User: The target is a pectinesterase from commelinids.

Target sequence: MPSTLTLAFTLLLFTTSHGARMLLQTETNTEFIKTSCNTTTYPALCFSSLSSYASKIQTSPLQMASTALSVSLAGARLSSAAMTQMSTAHGLNPHDKGAMRDCMDALGNAVDELKQSTESMSHLGGKAIGYQINSIQTWVSAALTDYNTCMDGFRASGVNVRKEVRSHVLNTLHLTSNALDLINGLSSTIIHSVP

Starting minibinder: KKPFEGAFKKVKETLEQIYKEADAVKGDTKLKKDLIKQIKEFVKIGKKQLKRLIESKNNELESVAHRLEHLRTLVGNIANLLKQLKAA

The two are predicted to dock like this:
């Protein structure tokens, strides 16, 4: 009969082997994200925004692009809410109030475009996959235009107003740019796109 | 904004022409039907962005030129989808 010491040693080896496999899988998934992020315009932000999703992404380029797009949509919603809160603050002159109205409309459009992108991404497949990816690229590019429209409207504003606007919008612009970079990588490997 | 009025008109006319050309394509496959719908939706987005640029109170020339260049890029993307629709 095996001794209690032999059983305890056997159980310890079994549990440490299980933990080692889990750590190796996590390291593999994290390395995939890091390597893929090196192809994006903002690699450090790409990694920091996506590394917590390693178990969802695994080593799938499609899941990585889809997750990056979802993260950018969440960012756009936060940017829209932050600008709405800023718009109710006192002290905006008439020029800044006009720029704010334009910005909130532009960010609302960006949210809608990224919603369409995420919905289309969730239904990728079949003979239409090439056109689906081109449409997603077009929506995400339109969202990038909307962010720039928002910030450009404050170009003549005081320094503090410009800094506050950028603090609400710039990170989301970078997240969305990275998502587009990852989606463009899908286009080159999944379809023969003609841009 | 007076220096850009010709460019605004050209962008609007190009978007309207793309819409008309997409609408004229026979949607005899699901792929063509989906592309026609998609191009029409992107034209609507482009027209909305143009309208917002025209109606904006910000008349700084550099800002208007920058936003117009982004619109031209969007129009180019839509035109490429129309080319693919016609080739399908």
């Amino acid at each position: 009969m095996p001794s209690t010491l032999t059983l305890a040693f056997t159980l310890l080896l079994f549990t440490t082997s299980h933990g080692a496999r889990m750590l190796l899988q996590t390291e593999t998934n994290t390395e995939f994200i890091k390597t893929s992020c090196n192809t994006t315009t903002y690699p450090a932000l790409c990694f920091s925004s996506l590394s917590s999703y390693a178990s969802k992404i695994q080593t799938s380029p499609l899941q990585m692009a889809s997750t990056a797009l979802s993260v950018s949509l969440a960012g756009a919603r936060l940017s829209s809410a932050a600008m709405t809160q800023m718009s109710t603050a006192h002290g905006l002159n008439p020029h800044d109030k006009g720029a704010m109205r334009d910005c909130m409309d532009a960010l609302g459009n960006a949210v809608d475009e990224l919603k369409q992108s995420t919905e289309s991404m969730s239904h990728l497949g079949g003979k239409a996959i090439g056109y689906q990816i081109n449409s997603i690229q077009t929506w995400v590019s339109a969202a990038l235009t909307d962010y720039n429209t928002c910030m450009d409207g404050f170009r003549a504003s005081g320094v503090n107003v410009r800094k506050e606007v950028r603090s609400h919008v710039l990170n989301t612009l970078h997240l969305t740019s990275n998502a587009l970079d990852l989606i463009n990588g899908l286009s080159s490997t999944i379809i023969h796109s003609v841009p | 904004k007076k220096p850009f009025e010709g460019a605004f008109k050209k962008v609007k006319e190009t978007l309207e022409q793309i819409y008309k050309e997409a609408d004229a394509v026979k949607g005899d496959t699901k792929l063509k039907k989906d592309l026609i719908k998609q191009i029409k939706e992107f034209v609507k987005i482009g027209k909305k962005q143009l309208k917002r640029l025209i109606e904006s109170k910000n008349n700084e020339l550099e800002s208007v030129a920058h936003r117009l260049e982004h619109l031209r890029t969007l129009v180019g993307n839509i035109a490429n989808l129309l080319k693919q629709l016609k080739a399908a």

Reply: All structures and outcomes here are computed predictions rather than measurements, and real binding may differ.

User: What does L to M at binder position 35 do?

Reply: L35, in helix 2, rests against the target's Y131. Predicted binding is much stronger with methionine, and this design becomes the template for further mutations. M35 keeps the packing and adds a backbone hydrogen bond to Y131, while the binder's Q38 and L81 also reach that ring and L31 leaves it. The flexible side chain may let its neighbors settle around the tyrosine.

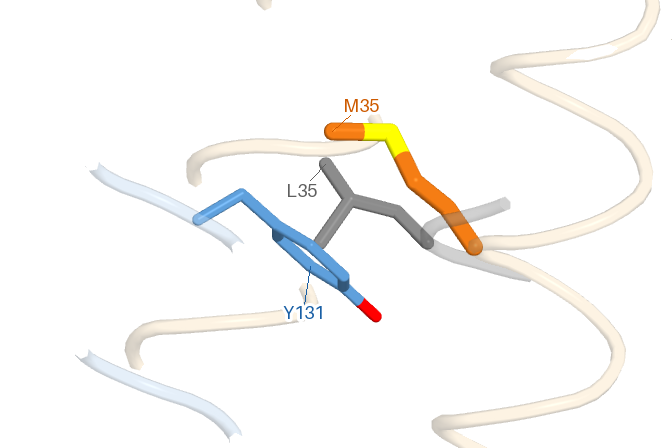
L to M at position 35 beside Y131, with the old side chain gray, the new one orange and target residues blue. In every panel, a dashed line is a polar contact in that particular model; the text goes by what most predictions agree on, which may be fewer bonds.

User: And Q to M at 49 with E to D at 60?

Reply: Q49 hydrogen-bonds to the target's D146 and A142 backbone and touches T145; E60, in a loop, forms a salt bridge with target R155. The calculation disfavors the pair. D60 keeps the bridge, but M49 only packs against A142 and T145, so the lost hydrogen bonds are a plausible cause.

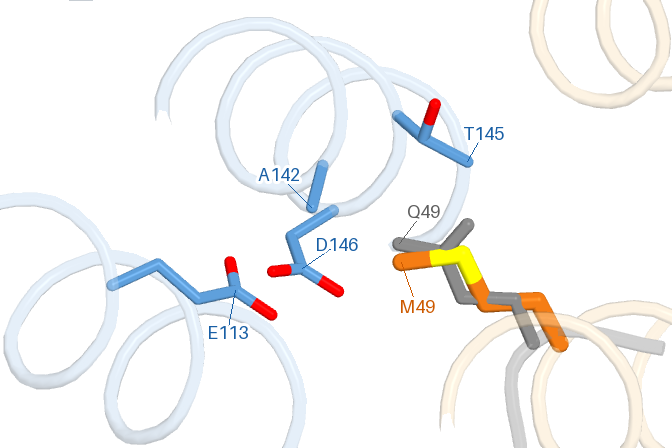
Q to M at position 49, with target E113, A142, T145 and D146.

User: What about K to N at 48?

Reply: K48, in helix 2, pairs with the target's D105. Predicted binding is essentially unchanged, and the template keeps lysine. N48 only grazes target N109, which suggests the salt bridge is dispensable.

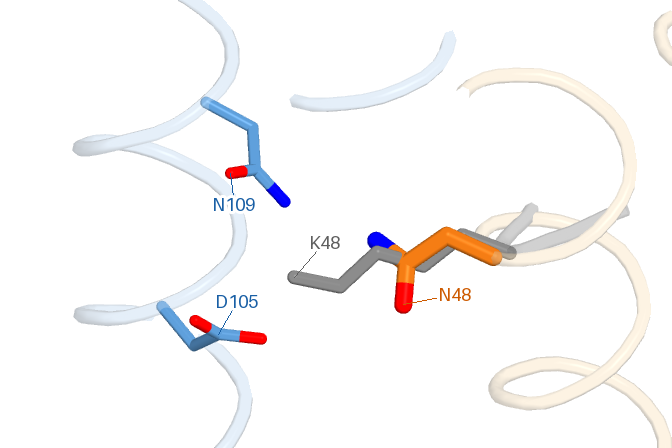
K to N at position 48, near target D105 and N109.

User: How does Q to M at 38 fare?

Reply: Q38, in helix 2, lies against the target's Y131 and W139. This design is far less likely to bind, by the model. M38 touches both rings too, so the contacts do not explain the drop.

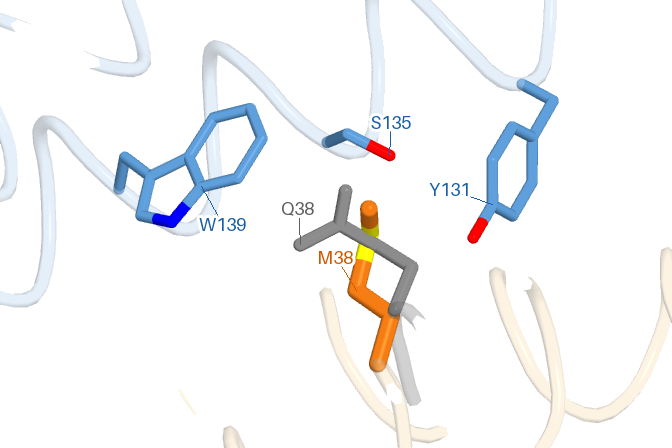
Q to M at position 38, with target Y131, S135 and W139.

User: Take M to L at 35 together with S to N at 63.

Reply: M35 packs and hydrogen-bonds with target Y131, and S63, in helix 3, bonds to target D152. Predicted binding is much weaker. L35 loses the backbone bond, the binder's Q38 leaves both aromatic rings, and N63 scarcely reaches target D152 and R155. Undoing the earlier methionine gain probably accounts for much of this.

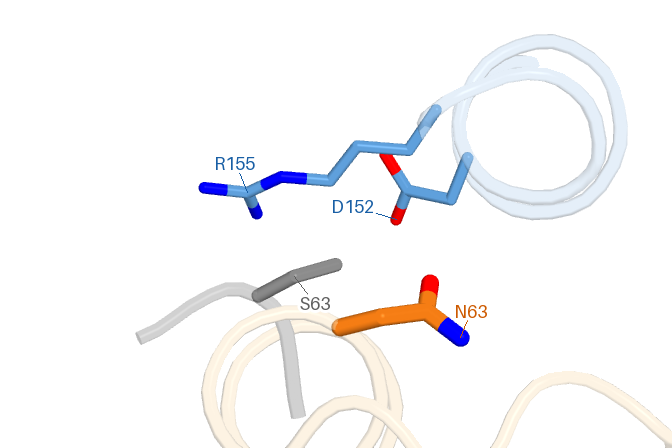
S to N at position 63, near target D152 and R155.

User: What happens with I to T at 39?

Reply: I39, in helix 2, only brushes target Y131. Threonine improves predicted binding and joins the template. T39 makes both backbone and side-chain hydrogen bonds with Y131, so a small hydroxyl group seems to supply a polar partner that isoleucine cannot.

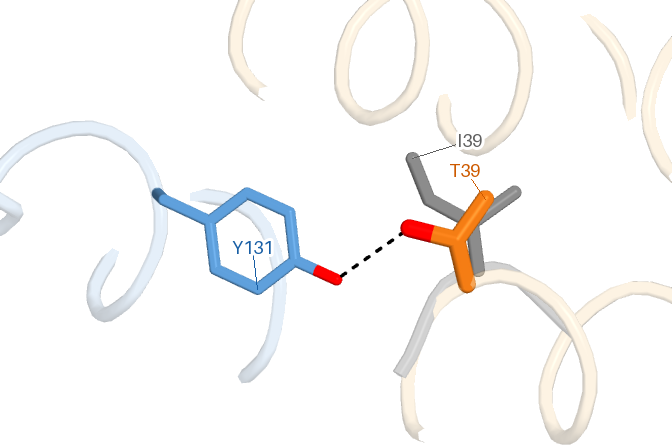
I to T at position 39, beside target Y131.

User: And N to R at 80?

Reply: N80, in helix 3, hydrogen-bonds to target N134. The calculation has no real preference, so asparagine stays. R80 lies against N134 instead, and the binder's Q84 loses a bond to the target's Y131 backbone. The packing may offset those losses.

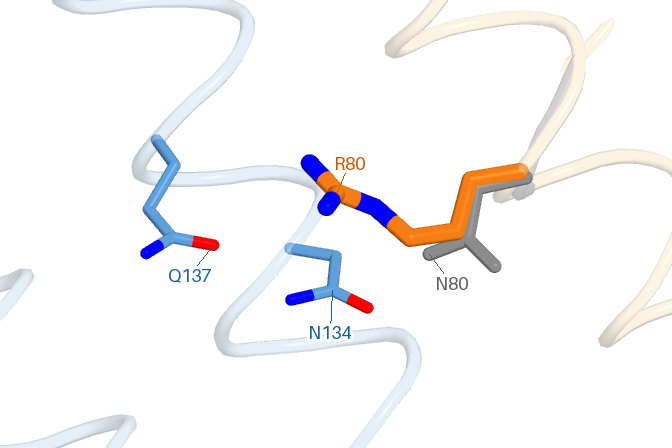
N to R at position 80, with target N134 and Q137.

User: What does E to R at 60 do?

Reply: E60 packs against target R155 and forms a salt bridge with it. Predicted binding holds about level, and the mutation is not kept. R60 still touches R155 despite their like charges; perhaps this loop is exposed enough for water to soften the repulsion.

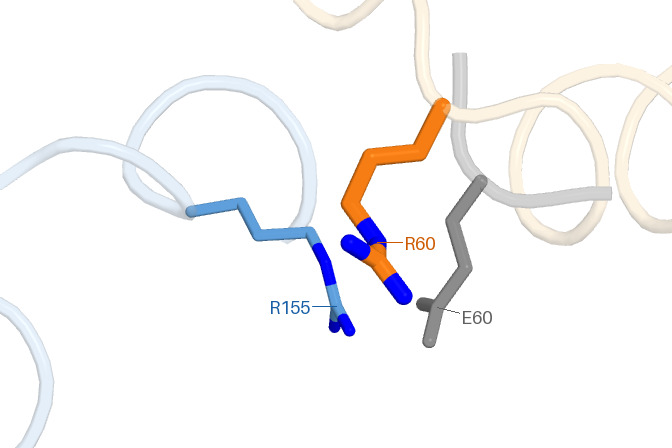
E to R at position 60, beside target R155.

User: How about R to Y at 52 plus S to N at 63?

Reply: R52, in helix 2, forms salt bridges with the target's D105 and D146 and touches A106 and T149. In this template, S63 hardly meets target D152. The design is about as likely to bind, by the model, and neither mutation carries forward. Y52 hydrogen-bonds to D105 and still touches T149, while the binder's N63 and S56 bond to D152, possibly compensating for the lost bridges.

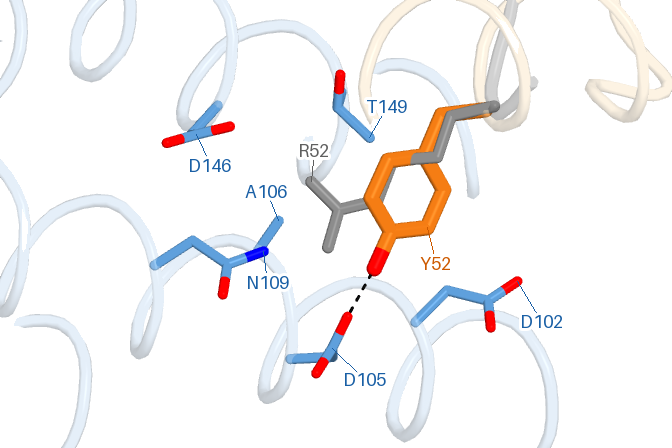
R to Y at position 52, with target residues including D105, A106, D146 and T149.

User: And E to D at 60 alone?

Reply: E60 has its packing and salt bridge with target R155. Predicted binding stays much the same, so glutamate remains. The shorter D60 preserves the bridge. Although the template has since changed, this points to M49 as the likelier liability in the earlier pair.

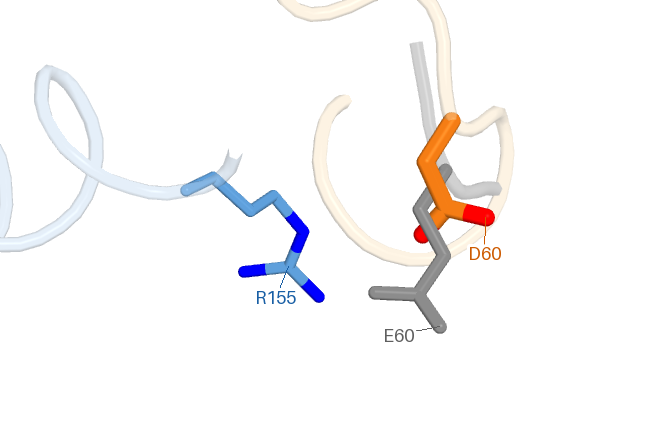
E to D at position 60, beside target R155.

User: What of H to L at 70 with L to A at 81?

Reply: Both sit in helix 3. H70 skims the target's T145 and N148, while L81 contacts its Y131, N134 and S135. The calculation favors this design, which becomes the template. L70 packs against N148, and A81 retains only Y131. Between them, the binder's L74 gains contact with target T138 and A142, and its N77 adds a backbone hydrogen bond to N134, though its Q49 and Q84 each lose a bond. The helix may seat more closely, but neither mutation can be credited alone.

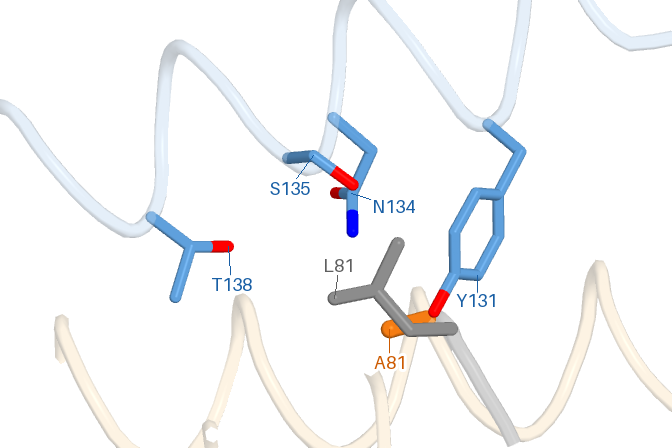
L to A at position 81, with target Y131, N134, S135 and T138.

User: How does I to Y at 45 turn out?

Reply: I45, in helix 2, lightly touches the target's E113, W139 and A142. Predicted binding is sharply reduced. Y45 hydrogen-bonds to target E113, D146 and the A142 backbone, but the binder's Q38, K48 and R52 lose contact with W139, D105 and A106 respectively. The bulky ring seems to gain its bonds by displacing the surrounding helix.

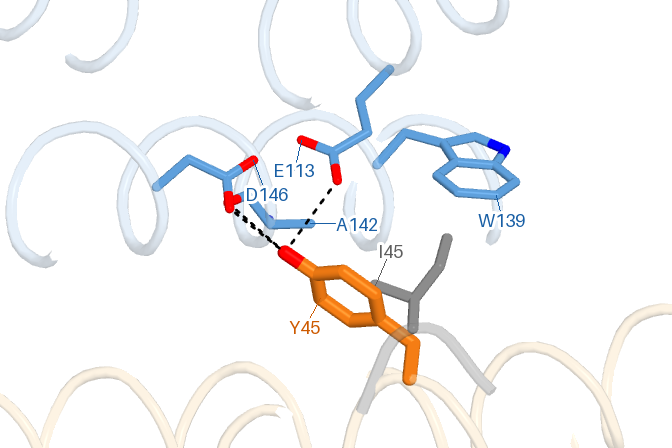
I to Y at position 45, among target E113, W139, A142 and D146.

User: And L to H at 74?

Reply: L74 nestles against the target's T138, S141 and A142. By the model, histidine makes binding far less likely. No reliable placement of the binder emerges, so its new contacts are unknown. A polar ring may fit poorly where leucine covers these small side chains.

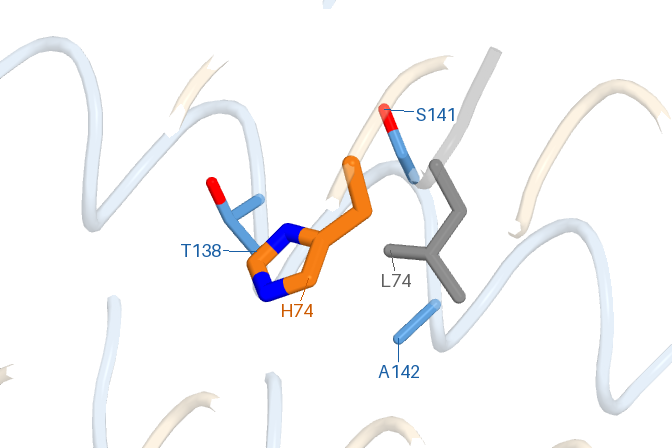
L to H at position 74, overlaid on the template's pose, with target T138, S141 and A142.

User: What about L to V at 85?

Reply: L85, in helix 3, makes only glancing contact with target Y131. Predicted binding hardly moves, and leucine stays. V85 is just as marginal, suggesting that this position contributes little.

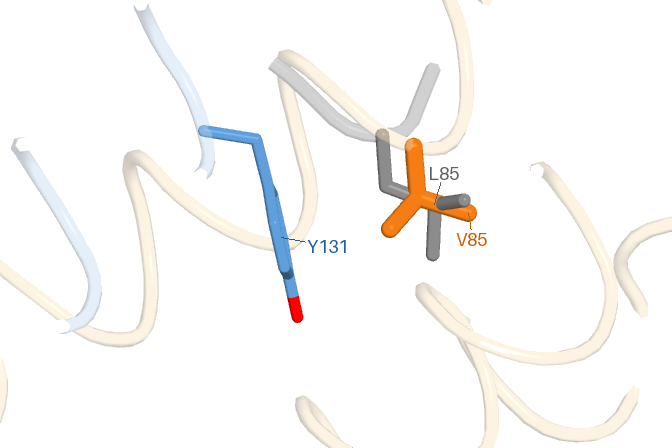
L to V at position 85, near target Y131.

User: What comes of Q to D at 38 with S to N at 63?

Reply: Q38 lies against target Y131 and W139, and S63 hydrogen-bonds to target D152. The calculation strongly disfavors the combination. The binder shifts: D38 keeps only Y131, N63 has no stable partner, T39 loses its bonds to Y131, and K48 loses its salt bridge. A short, charged side chain may suit the aromatic patch poorly, though the two mutations are not separated here.

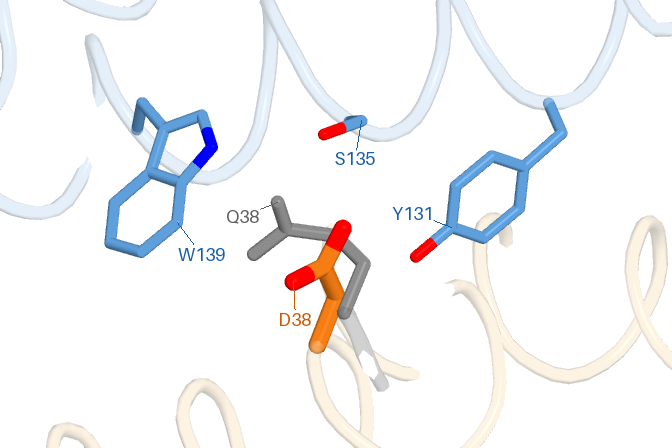
Q to D at position 38, with target Y131, S135 and W139.

User: Which design comes out best, and what does this target want?

Reply: The best carries M35, T39, L70 and A81, and its predicted binding is far stronger than the starting design's, with a confidently modelled interface.

Its sequence: KKPFEGAFKKVKETLEQIYKEADAVKGDTKLKKDMIKQTKEFVKIGKKQLKRLIESKNNELESVAHRLELLRTLVGNIANALKQLKAA

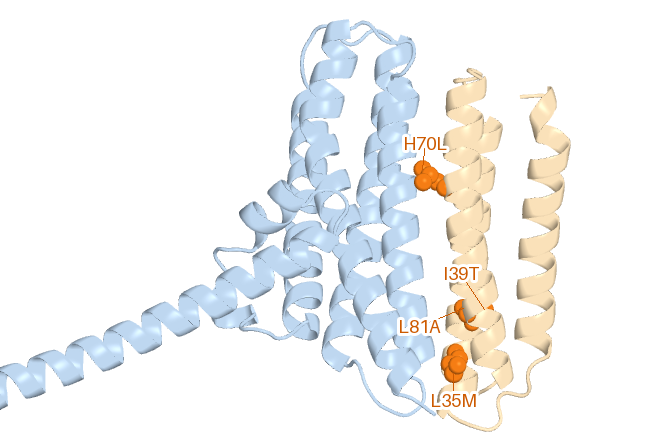
The final complex, with the target pale blue, the binder pale orange and side chains that differ from the start as orange spheres.

The predictions favor surrounding the target's Y131 and W139 from helix 2, with methionine at 35, glutamine at 38 and a hydrogen-bonding threonine at 39. The binder's F42 also packs against W139, though it is never varied. On helix 3 they favor leucine at 74 against target T138, S141 and A142, with L70 and A81 as a pair, while N77 and Q84 supply hydrogen bonds. Position 49 appears to need a polar partner for target D146.

The salt bridges from binder positions 48, 52 and 60 look more negotiable, as do the side chains at 80 and 85. The calculation argues against tyrosine at 45, histidine at 74, leucine at 35, and methionine or probably aspartate at 38. New hydrogen bonds appear to help only when the neighboring contacts largely survive.